The target is an anti-sigma factor antagonist from Bacteroidota: MGFSVKKEIFEKYTALTIGGSLDSSTAPQFGEEVKQVVTQNPQALVLYVEELSFMSSAGLRMLIFAKQKLGTTASLILVRPQEQLLETLRMTGLIFSVNIVDQYPE

The starting binder is a nanobody, numbered sequentially along its chain: QVQLVESGGGLAKPGGSLRLSCVATGTLVSRHIMGWYRQAPGKDRELVAEIMPNGGKDYADSVKGRFTISRDDAKNAVYLQMSDLKSEDTAVYYCNILKIPYGGGKDYEYDYWGQGTRVTVSS

Predicted complex (target, then binder):
Amino acid sequence: MGFSVKKEIFEKYTALTIGGSLDSSTAPQFGEEVKQVVTQNPQALVLYVEELSFMSSAGLRMLIFAKQKLGTTASLILVRPQEQLLETLRMTGLIFSVNIVDQYPE
Amino acid sequence: QVQLVESGGGLAKPGGSLRLSCVATGTLVSRHIMGWYRQAPGKDRELVAEIMPNGGKDYADSVKGRFTISRDDAKNAVYLQMSDLKSEDTAVYYCNILKIPYGGGKDYEYDYWGQGTRVTVSS
């Protein structure tokens, strides 16, 4: 199962659809997309992660970076994360920095 | 208050093995992303291996199949079993915790590091 990331820009948010495994070998590609999105100052960055089976520390560091750059005026939203990713977010405390939803737009 | 103490480094010949240990105090290794990084002279520190709280593991491509990370929750320790060592593995190896601060503060210190243990692989 290969890693994929697809960016779509909408009027009020930018979406990244991510599948496969986000590990040390694939994180640089994800990181470049995140950096591009945050410089555009969107109202939200939406990550569709239903098909994402693993996220390494490199991926999690990019989530922290994204949240810091988005600040309090924009949302970082994760759509349908798998249970293993949810567990990691809870145990690391990052779950308090993101919004988790079953669908977006809601 | 978090401390990480690495041990097990030393001199090895190519093809040899070493086992690195990292014992943590001040926190539970099972609750964090634990990692081994290395830094060779003149190079940036790079990820070698990591283990997620749920047991998931990630490895740098250069060590896959040769190195294994593991965790012992009862001893509050993380290990790196290194096999088939190569001269390119020569570096200082660091234990790492990725700890994300919570609450209202603006604490941006996410990484905790040990002092490192030196591994030298030479013929």

All structures and mutation outcomes described here are computed predictions rather than measurements.

## Trial 1: positions 33, 50 and 54

The binder mutations I33->G, E50->P and N54->P make predicted affinity fall sharply. In the starting design, our template, CDR1 residue I33 packs against target S57 and T92, CDR2 residue E50 hydrogen bonds to the side chain and backbone of target S57, and N54 only grazes the target. The variant has no reliable pose. Glycine and proline cannot supply the old packing and hydrogen bonds, but no mutation can be blamed individually.

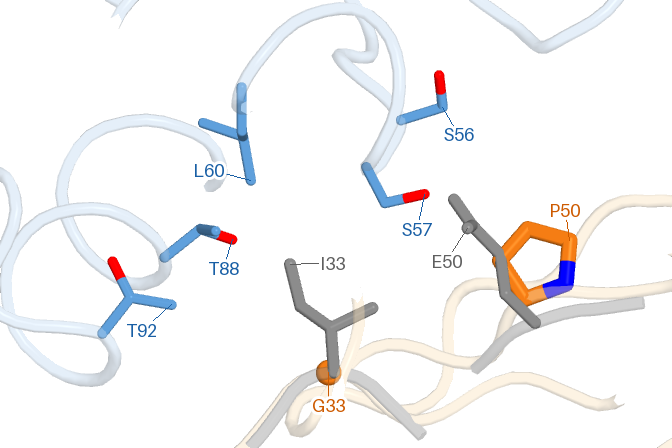
E50->P and I33->G overlaid on the template's pose near target S57 and T92, with old side chains gray, new ones orange and target residues blue. Dashes in these pictures mark polar contacts in a single prediction; the discussion ignores those that don't recur across predictions.

## Trial 2: positions 50, 58 and 108

With E50->Q, D58->N and Y108->H, the design scores far below the template. Binder D58 normally hydrogen bonds to target S24 and lies against D23 and F54, while Y108 in CDR3 rests on target Q68. Amides resemble the acids they replace, yet no dependable pose emerges to show which change matters.

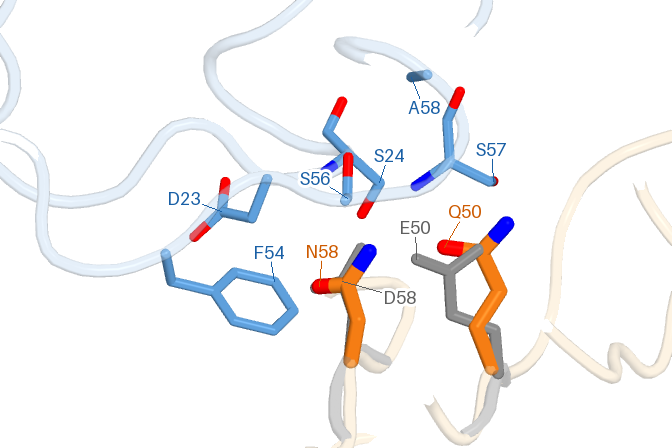
D58->N and E50->Q overlaid on the template's pose near target D23, S24 and S57.

## Trial 3: positions 33, 100 and 108

Together, I33->L, I100->T and Y108->F are predicted to be very damaging. Binder I100 sits against target I64, T92 and L94. Threonine keeps these contacts and adds a hydrogen bond to the T92 backbone, but a polar group may suit this largely hydrophobic patch poorly. Meanwhile, L33 trades target T92 for L60, and F108 nearly loses Q68.

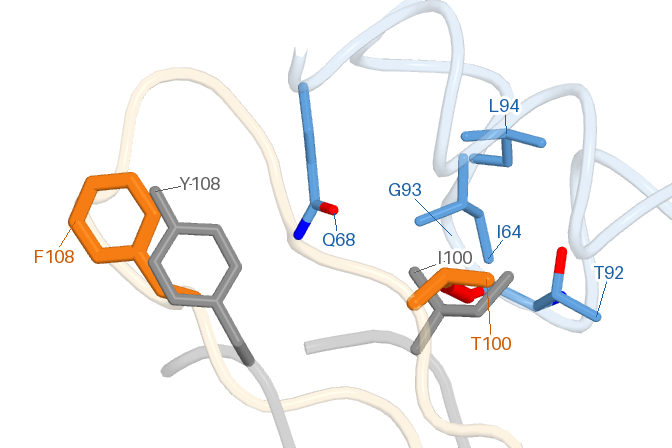
I100->T and Y108->F beside target I64, Q68, T92 and L94.

## Trial 4: position 111

D111->E lowers predicted affinity. Both acids form a salt bridge from CDR3 to target R61, but the pose shifts with glutamate. Although new packing appears elsewhere, binder M52 leaves target F54, and D58 loses its bond to the target S24 backbone. Even a conservative mutation can apparently disturb distant contacts.

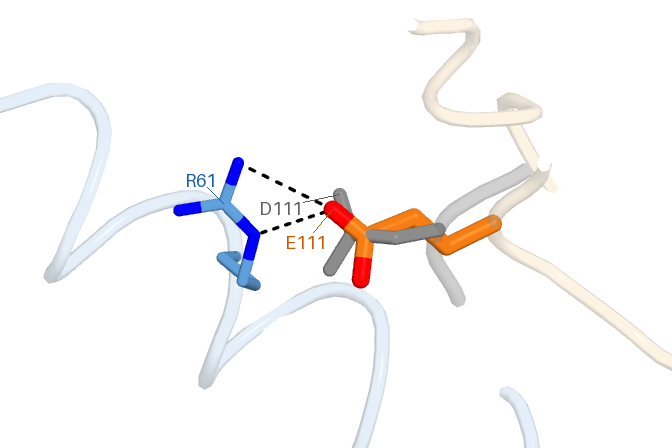
D111->E at target R61, with the old binder overlaid on the new pose.

## Trial 5: positions 54, 58, 59 and 100

Predicted affinity decreases steeply with N54->Q, D58->T, Y59->V and I100->E. Binder D58 and the backbone of Y59 both hold target S24 in the template, whereas the variant cannot be placed reliably. A charge against the hydrophobic patch at target I64 and L94 is one plausible cause.

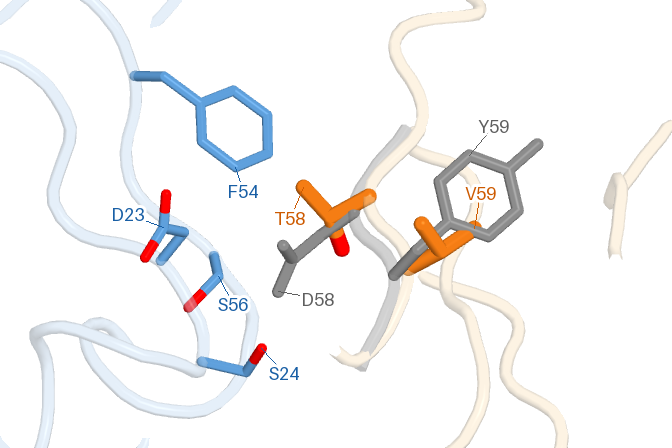
D58->T and Y59->V overlaid on the template's pose near target D23, S24 and F54.

## Trial 6: positions 54, 58, 98 and 100

The combination N54->G, D58->S, L98->V and I100->V scores below the template. Every side chain shrinks. Binder S58 loses the hydrogen bonds to target S24, V98 withdraws from S57 and R61, and V100 no longer reaches I64. The smaller residues probably leave the interface underfilled.

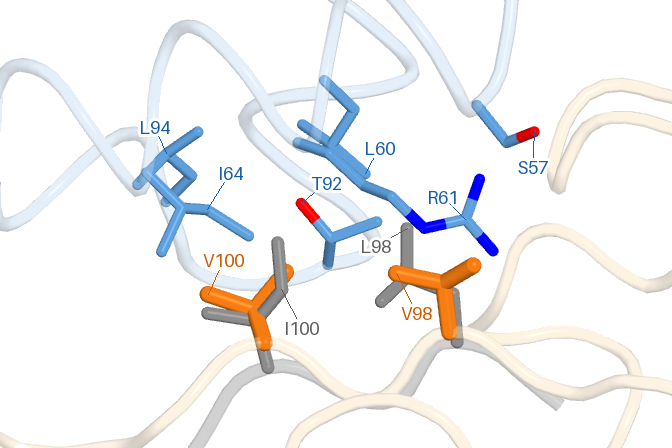
I100->V and L98->V near target S57, R61, I64 and L94.

## Trial 7: positions 52, 96 and 100

With M52->L, N96->W and I100->L, predicted affinity rises. Binder L52 keeps methionine's contact with target F54, and W96 only brushes the surface. L100 retains isoleucine's partners and also reaches target L60, so leucine may fill this patch better, though its effect is not isolated. Binder N54 also gains a hydrogen bond to target T88. All three mutations enter the template.

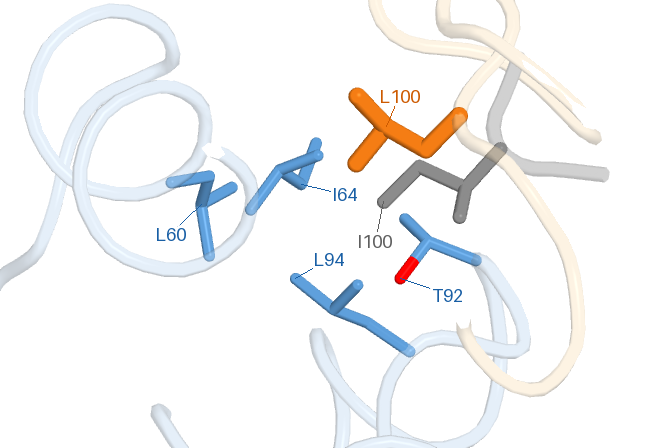
I100->L among target L60, I64, T92 and L94.

## Trial 8: position 54

On its own, N54->P is predicted to be advantageous. Proline gives up the hydrogen bond to target T88 and packs against E87 and M91. The backbone of binder P53 now bonds to T88, and L52 gains target S56. Proline restricts backbone motion, so it may hold CDR2 in a shape that fits. It joins the template, showing that a member of a losing set, as in trial 1, can be useful separately.

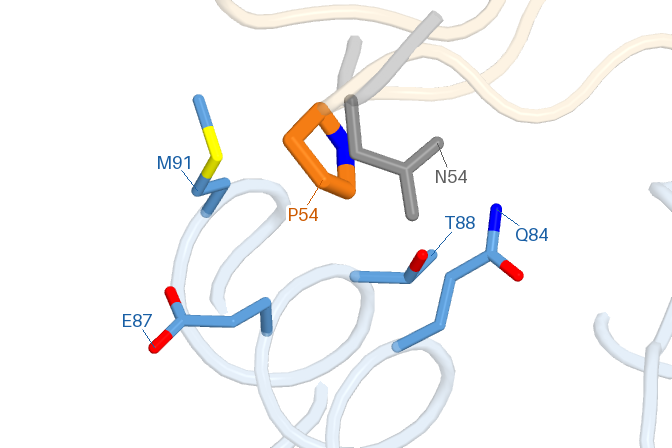
N54->P beside target Q84, E87, T88 and M91.

## Trial 9: positions 30, 96, 102 and 111

Predicted affinity increases with S30->I, W96->N, Y102->A and D111->Y. Binder positions 30 and 96 have little contact before or after. A102 keeps target G93 but gives up T92 and F96, and Y111 replaces the salt bridge to target R61 with a hydrogen bond. Binder P54 gains packing on target Q84 and T88. These exchanges do not clearly explain the gain. All four are carried forward, restoring the original N96.

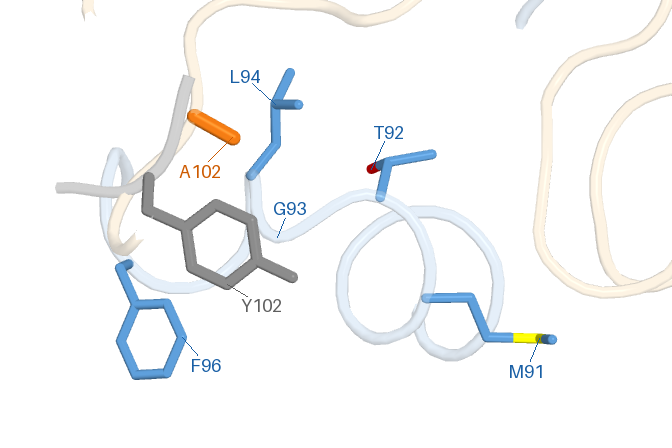
Y102->A near target T92, G93 and F96.

## Trial 10: positions 33, 58 and 100

Predicted affinity is lower after I33->L, D58->G and L100->F. Binder F100 adds contacts with target R61 and T92, but L33 loses T92, and G58 has no side chain to bond to S24. Extra packing in one place seemingly fails to offset losses elsewhere.

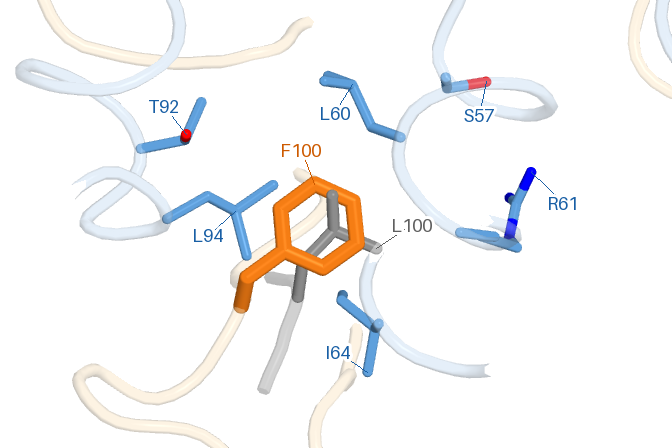
L100->F among target L60, R61, I64, T92 and L94.

## Trial 11: positions 100, 103 and 107

L100->I, G103->R and D107->N are predicted to be tolerated, with no clear gain, so the template stays. Like leucine, binder I100 covers target L60, I64 and L94. Positions 103 and 107 have little or no contact in either design, which may explain why changing their charge matters so little.

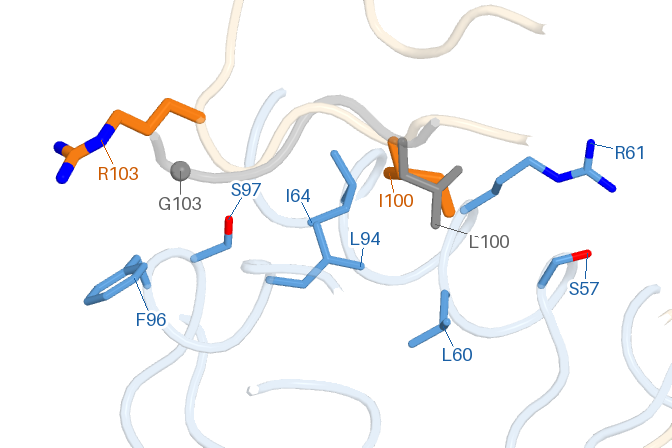
L100->I and G103->R near target L60, I64, L94 and S97.

## Trial 12: positions 52, 53, 59 and 111

The set L52->I, P53->M, Y59->R and Y111->G scores far below the template. The three CDR2 replacements keep their contacts, including backbone hydrogen bonds to target T88 and S24. G111 loses target R61, although binder Y37 picks it up, and packing weakens at binder positions 33, 54 and 102. The contacts do not readily explain so large a drop.

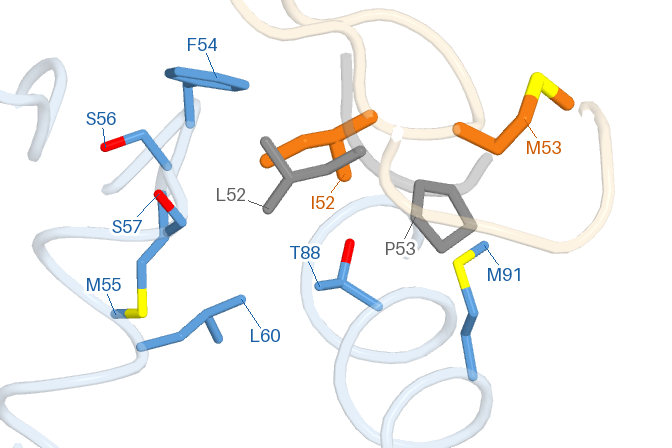
L52->I and P53->M near target F54, S56, T88 and M91.

## Trial 13: positions 100, 101, 103 and 109

L100->I, P101->V, G103->V and E109->L leave predicted affinity about unchanged, and none is kept. Binder I100 loses target L60, and neither valine makes steady contact. L109 gives up a salt bridge to target R61 but packs against R61 and I64, while binder D107 gains I64, L94 and S97. This side of the interface seems able to exchange one contact for another.

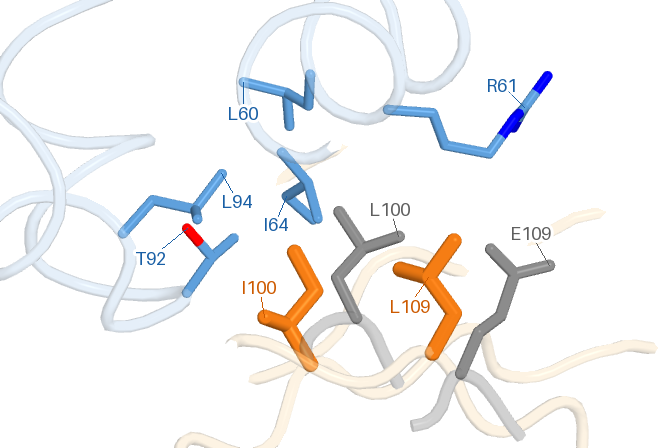
L100->I and E109->L beside target L60, R61, I64 and L94.

## Trial 14: position 52

L52->K alone makes predicted affinity fall sharply. Leucine packs against target F54 and S56, whereas the lysine variant has no trustworthy pose. The likely cost is burying a charge where a nonpolar side chain sat.

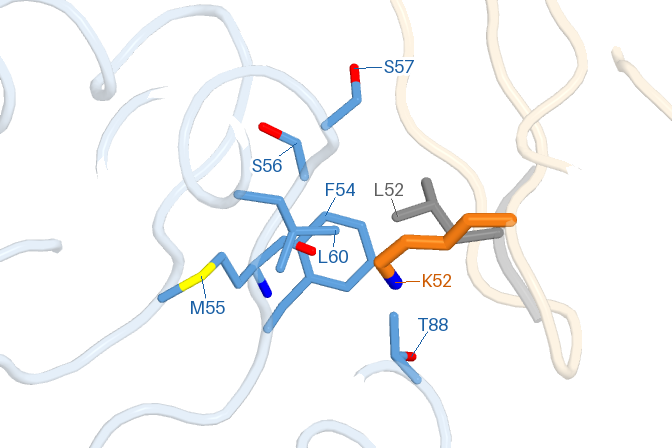
L52->K near target F54, M55, S56 and S57.

## Trial 15: positions 33, 50, 52 and 109

I33->L, E50->D, L52->F and E109->F are jointly predicted to be highly damaging. No reliable pose remains, so explanations are tentative. The shorter binder D50 may not reach target S57, and F52 may crowd target F54. The salt bridge from position 109 also goes, though trial 13 tolerated that loss.

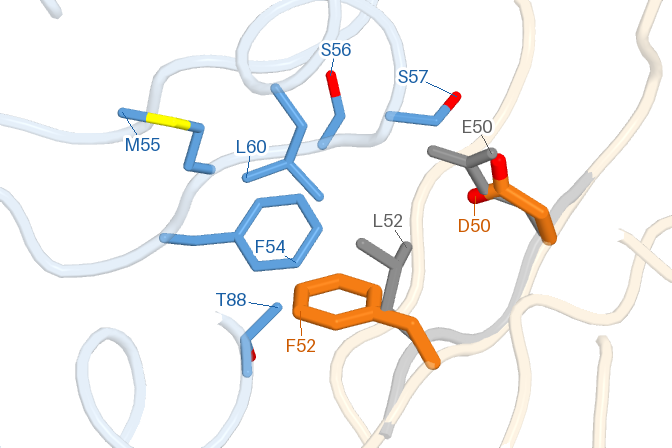
L52->F and E50->D overlaid on the template's pose near target F54, S56 and S57.

## Trial 16: positions 50, 52 and 98

Predicted affinity is much lower with E50->Y, L52->E and L98->R. The pose is again uncertain, but the chemistry suggests several problems. Tyrosine replaces the acid that bonds to target S57, position 52 receives another charge, and binder R98 could repel target R61, which leucine only brushes.

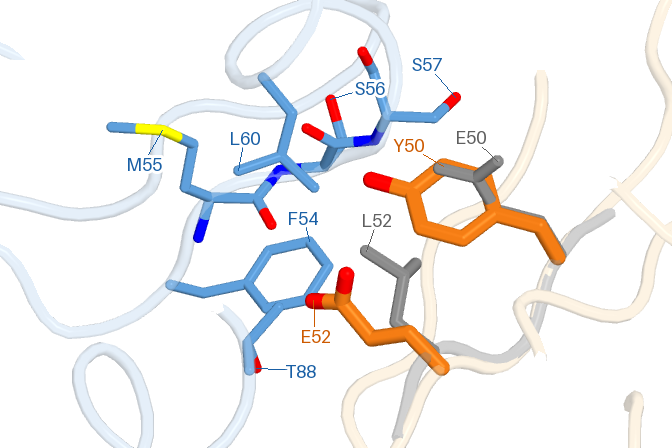
L52->E and E50->Y overlaid on the template's pose near target F54, S56 and S57.

## Trial 17: position 58

D58->N scores about level with the template and is not adopted. Asparagine preserves the hydrogen bonds to target S24 and removes a negative charge beside target D23, which gains a salt bridge to binder K64. Shape and hydrogen bonding appear to matter more here than charge. This also hints that the other mutations drove the loss in trial 2, although the template differed.

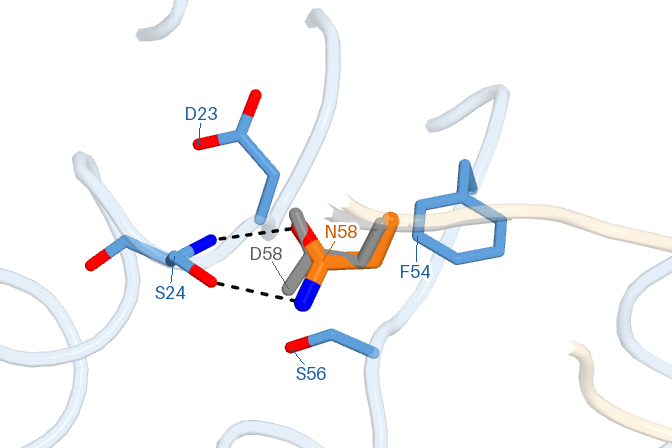
D58->N beside target D23, S24, F54 and S56.

## Trial 18: positions 52, 101 and 103

With L52->Q, P101->M and G103->L, predicted affinity decreases. Binder Q52 hydrogen bonds to the backbone of target M55 and S57, but both it and D58 lose target F54. M101 loosens proline's contact with target I64, while the L103 backbone bonds to Q68. The new hydrogen bonds apparently do not repay the lost packing.

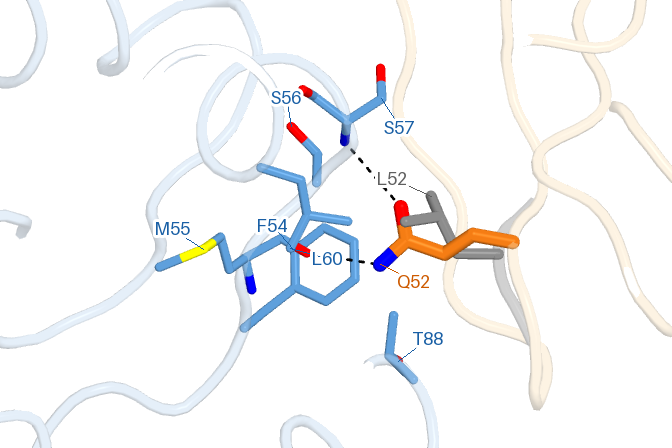
L52->Q near target F54, M55, S56 and S57.

## Trial 19: positions 53, 58, 100 and 103

The mutations P53->T, D58->Q, L100->E and G103->T score far below the template. Without a credible pose, we can only reason from the old contacts. Binder P53 packs on target M91, the longer Q58 may misalign with target S24, and E100 again brings a charge to the hydrophobic patch.

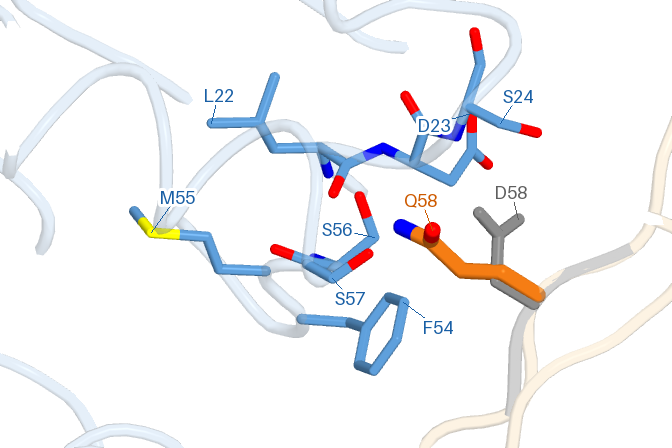
D58->Q overlaid on the template's pose near target D23, S24 and F54.

## The resulting design

The best design comes from trial 9 and carries S30->I, M52->L, N54->P, I100->L, Y102->A and D111->Y. It has a confidently modelled interface and much higher predicted affinity than the start.

Its sequence is: QVQLVESGGGLAKPGGSLRLSCVATGTLVIRHIMGWYRQAPGKDRELVAEILPPGGKDYADSVKGRFTISRDDAKNAVYLQMSDLKSEDTAVYYCNILKLPAGGGKDYEYYYWGQGTRVTVSS

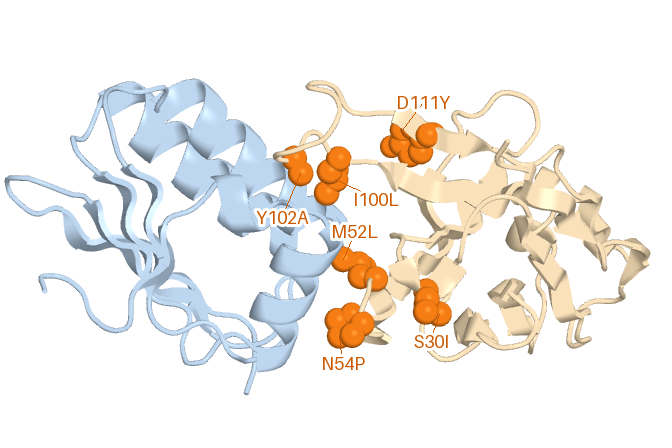
The final complex, with the target pale blue, the binder pale orange and side chains that differ from the start as orange spheres.

## What this target wants

The predictions favor a close-fitting CDR2. Binder E50 hydrogen bonds to target S57, with I33 from CDR1 packed alongside. Every variant that changes either scores lower, though neither is changed alone. Position 52 suits a nonpolar residue such as leucine against target F54, and prolines at 53 and 54 fit the target helix from Q84 to M91. Aspartate or asparagine at 58, together with the backbone of 59, holds target S24.

In CDR3, the predictions favor leucine or isoleucine at 100, against target L60, I64 and L94. Binder E109 and Y111 engage target R61, but a salt bridge there appears replaceable, and positions 103 and 107 seem permissive.

The clearest thing to avoid is lysine at binder position 52. Combined mutations also argue against other polar residues there, polar or smaller residues at 100, and side chains at 58 that cannot bond to target S24.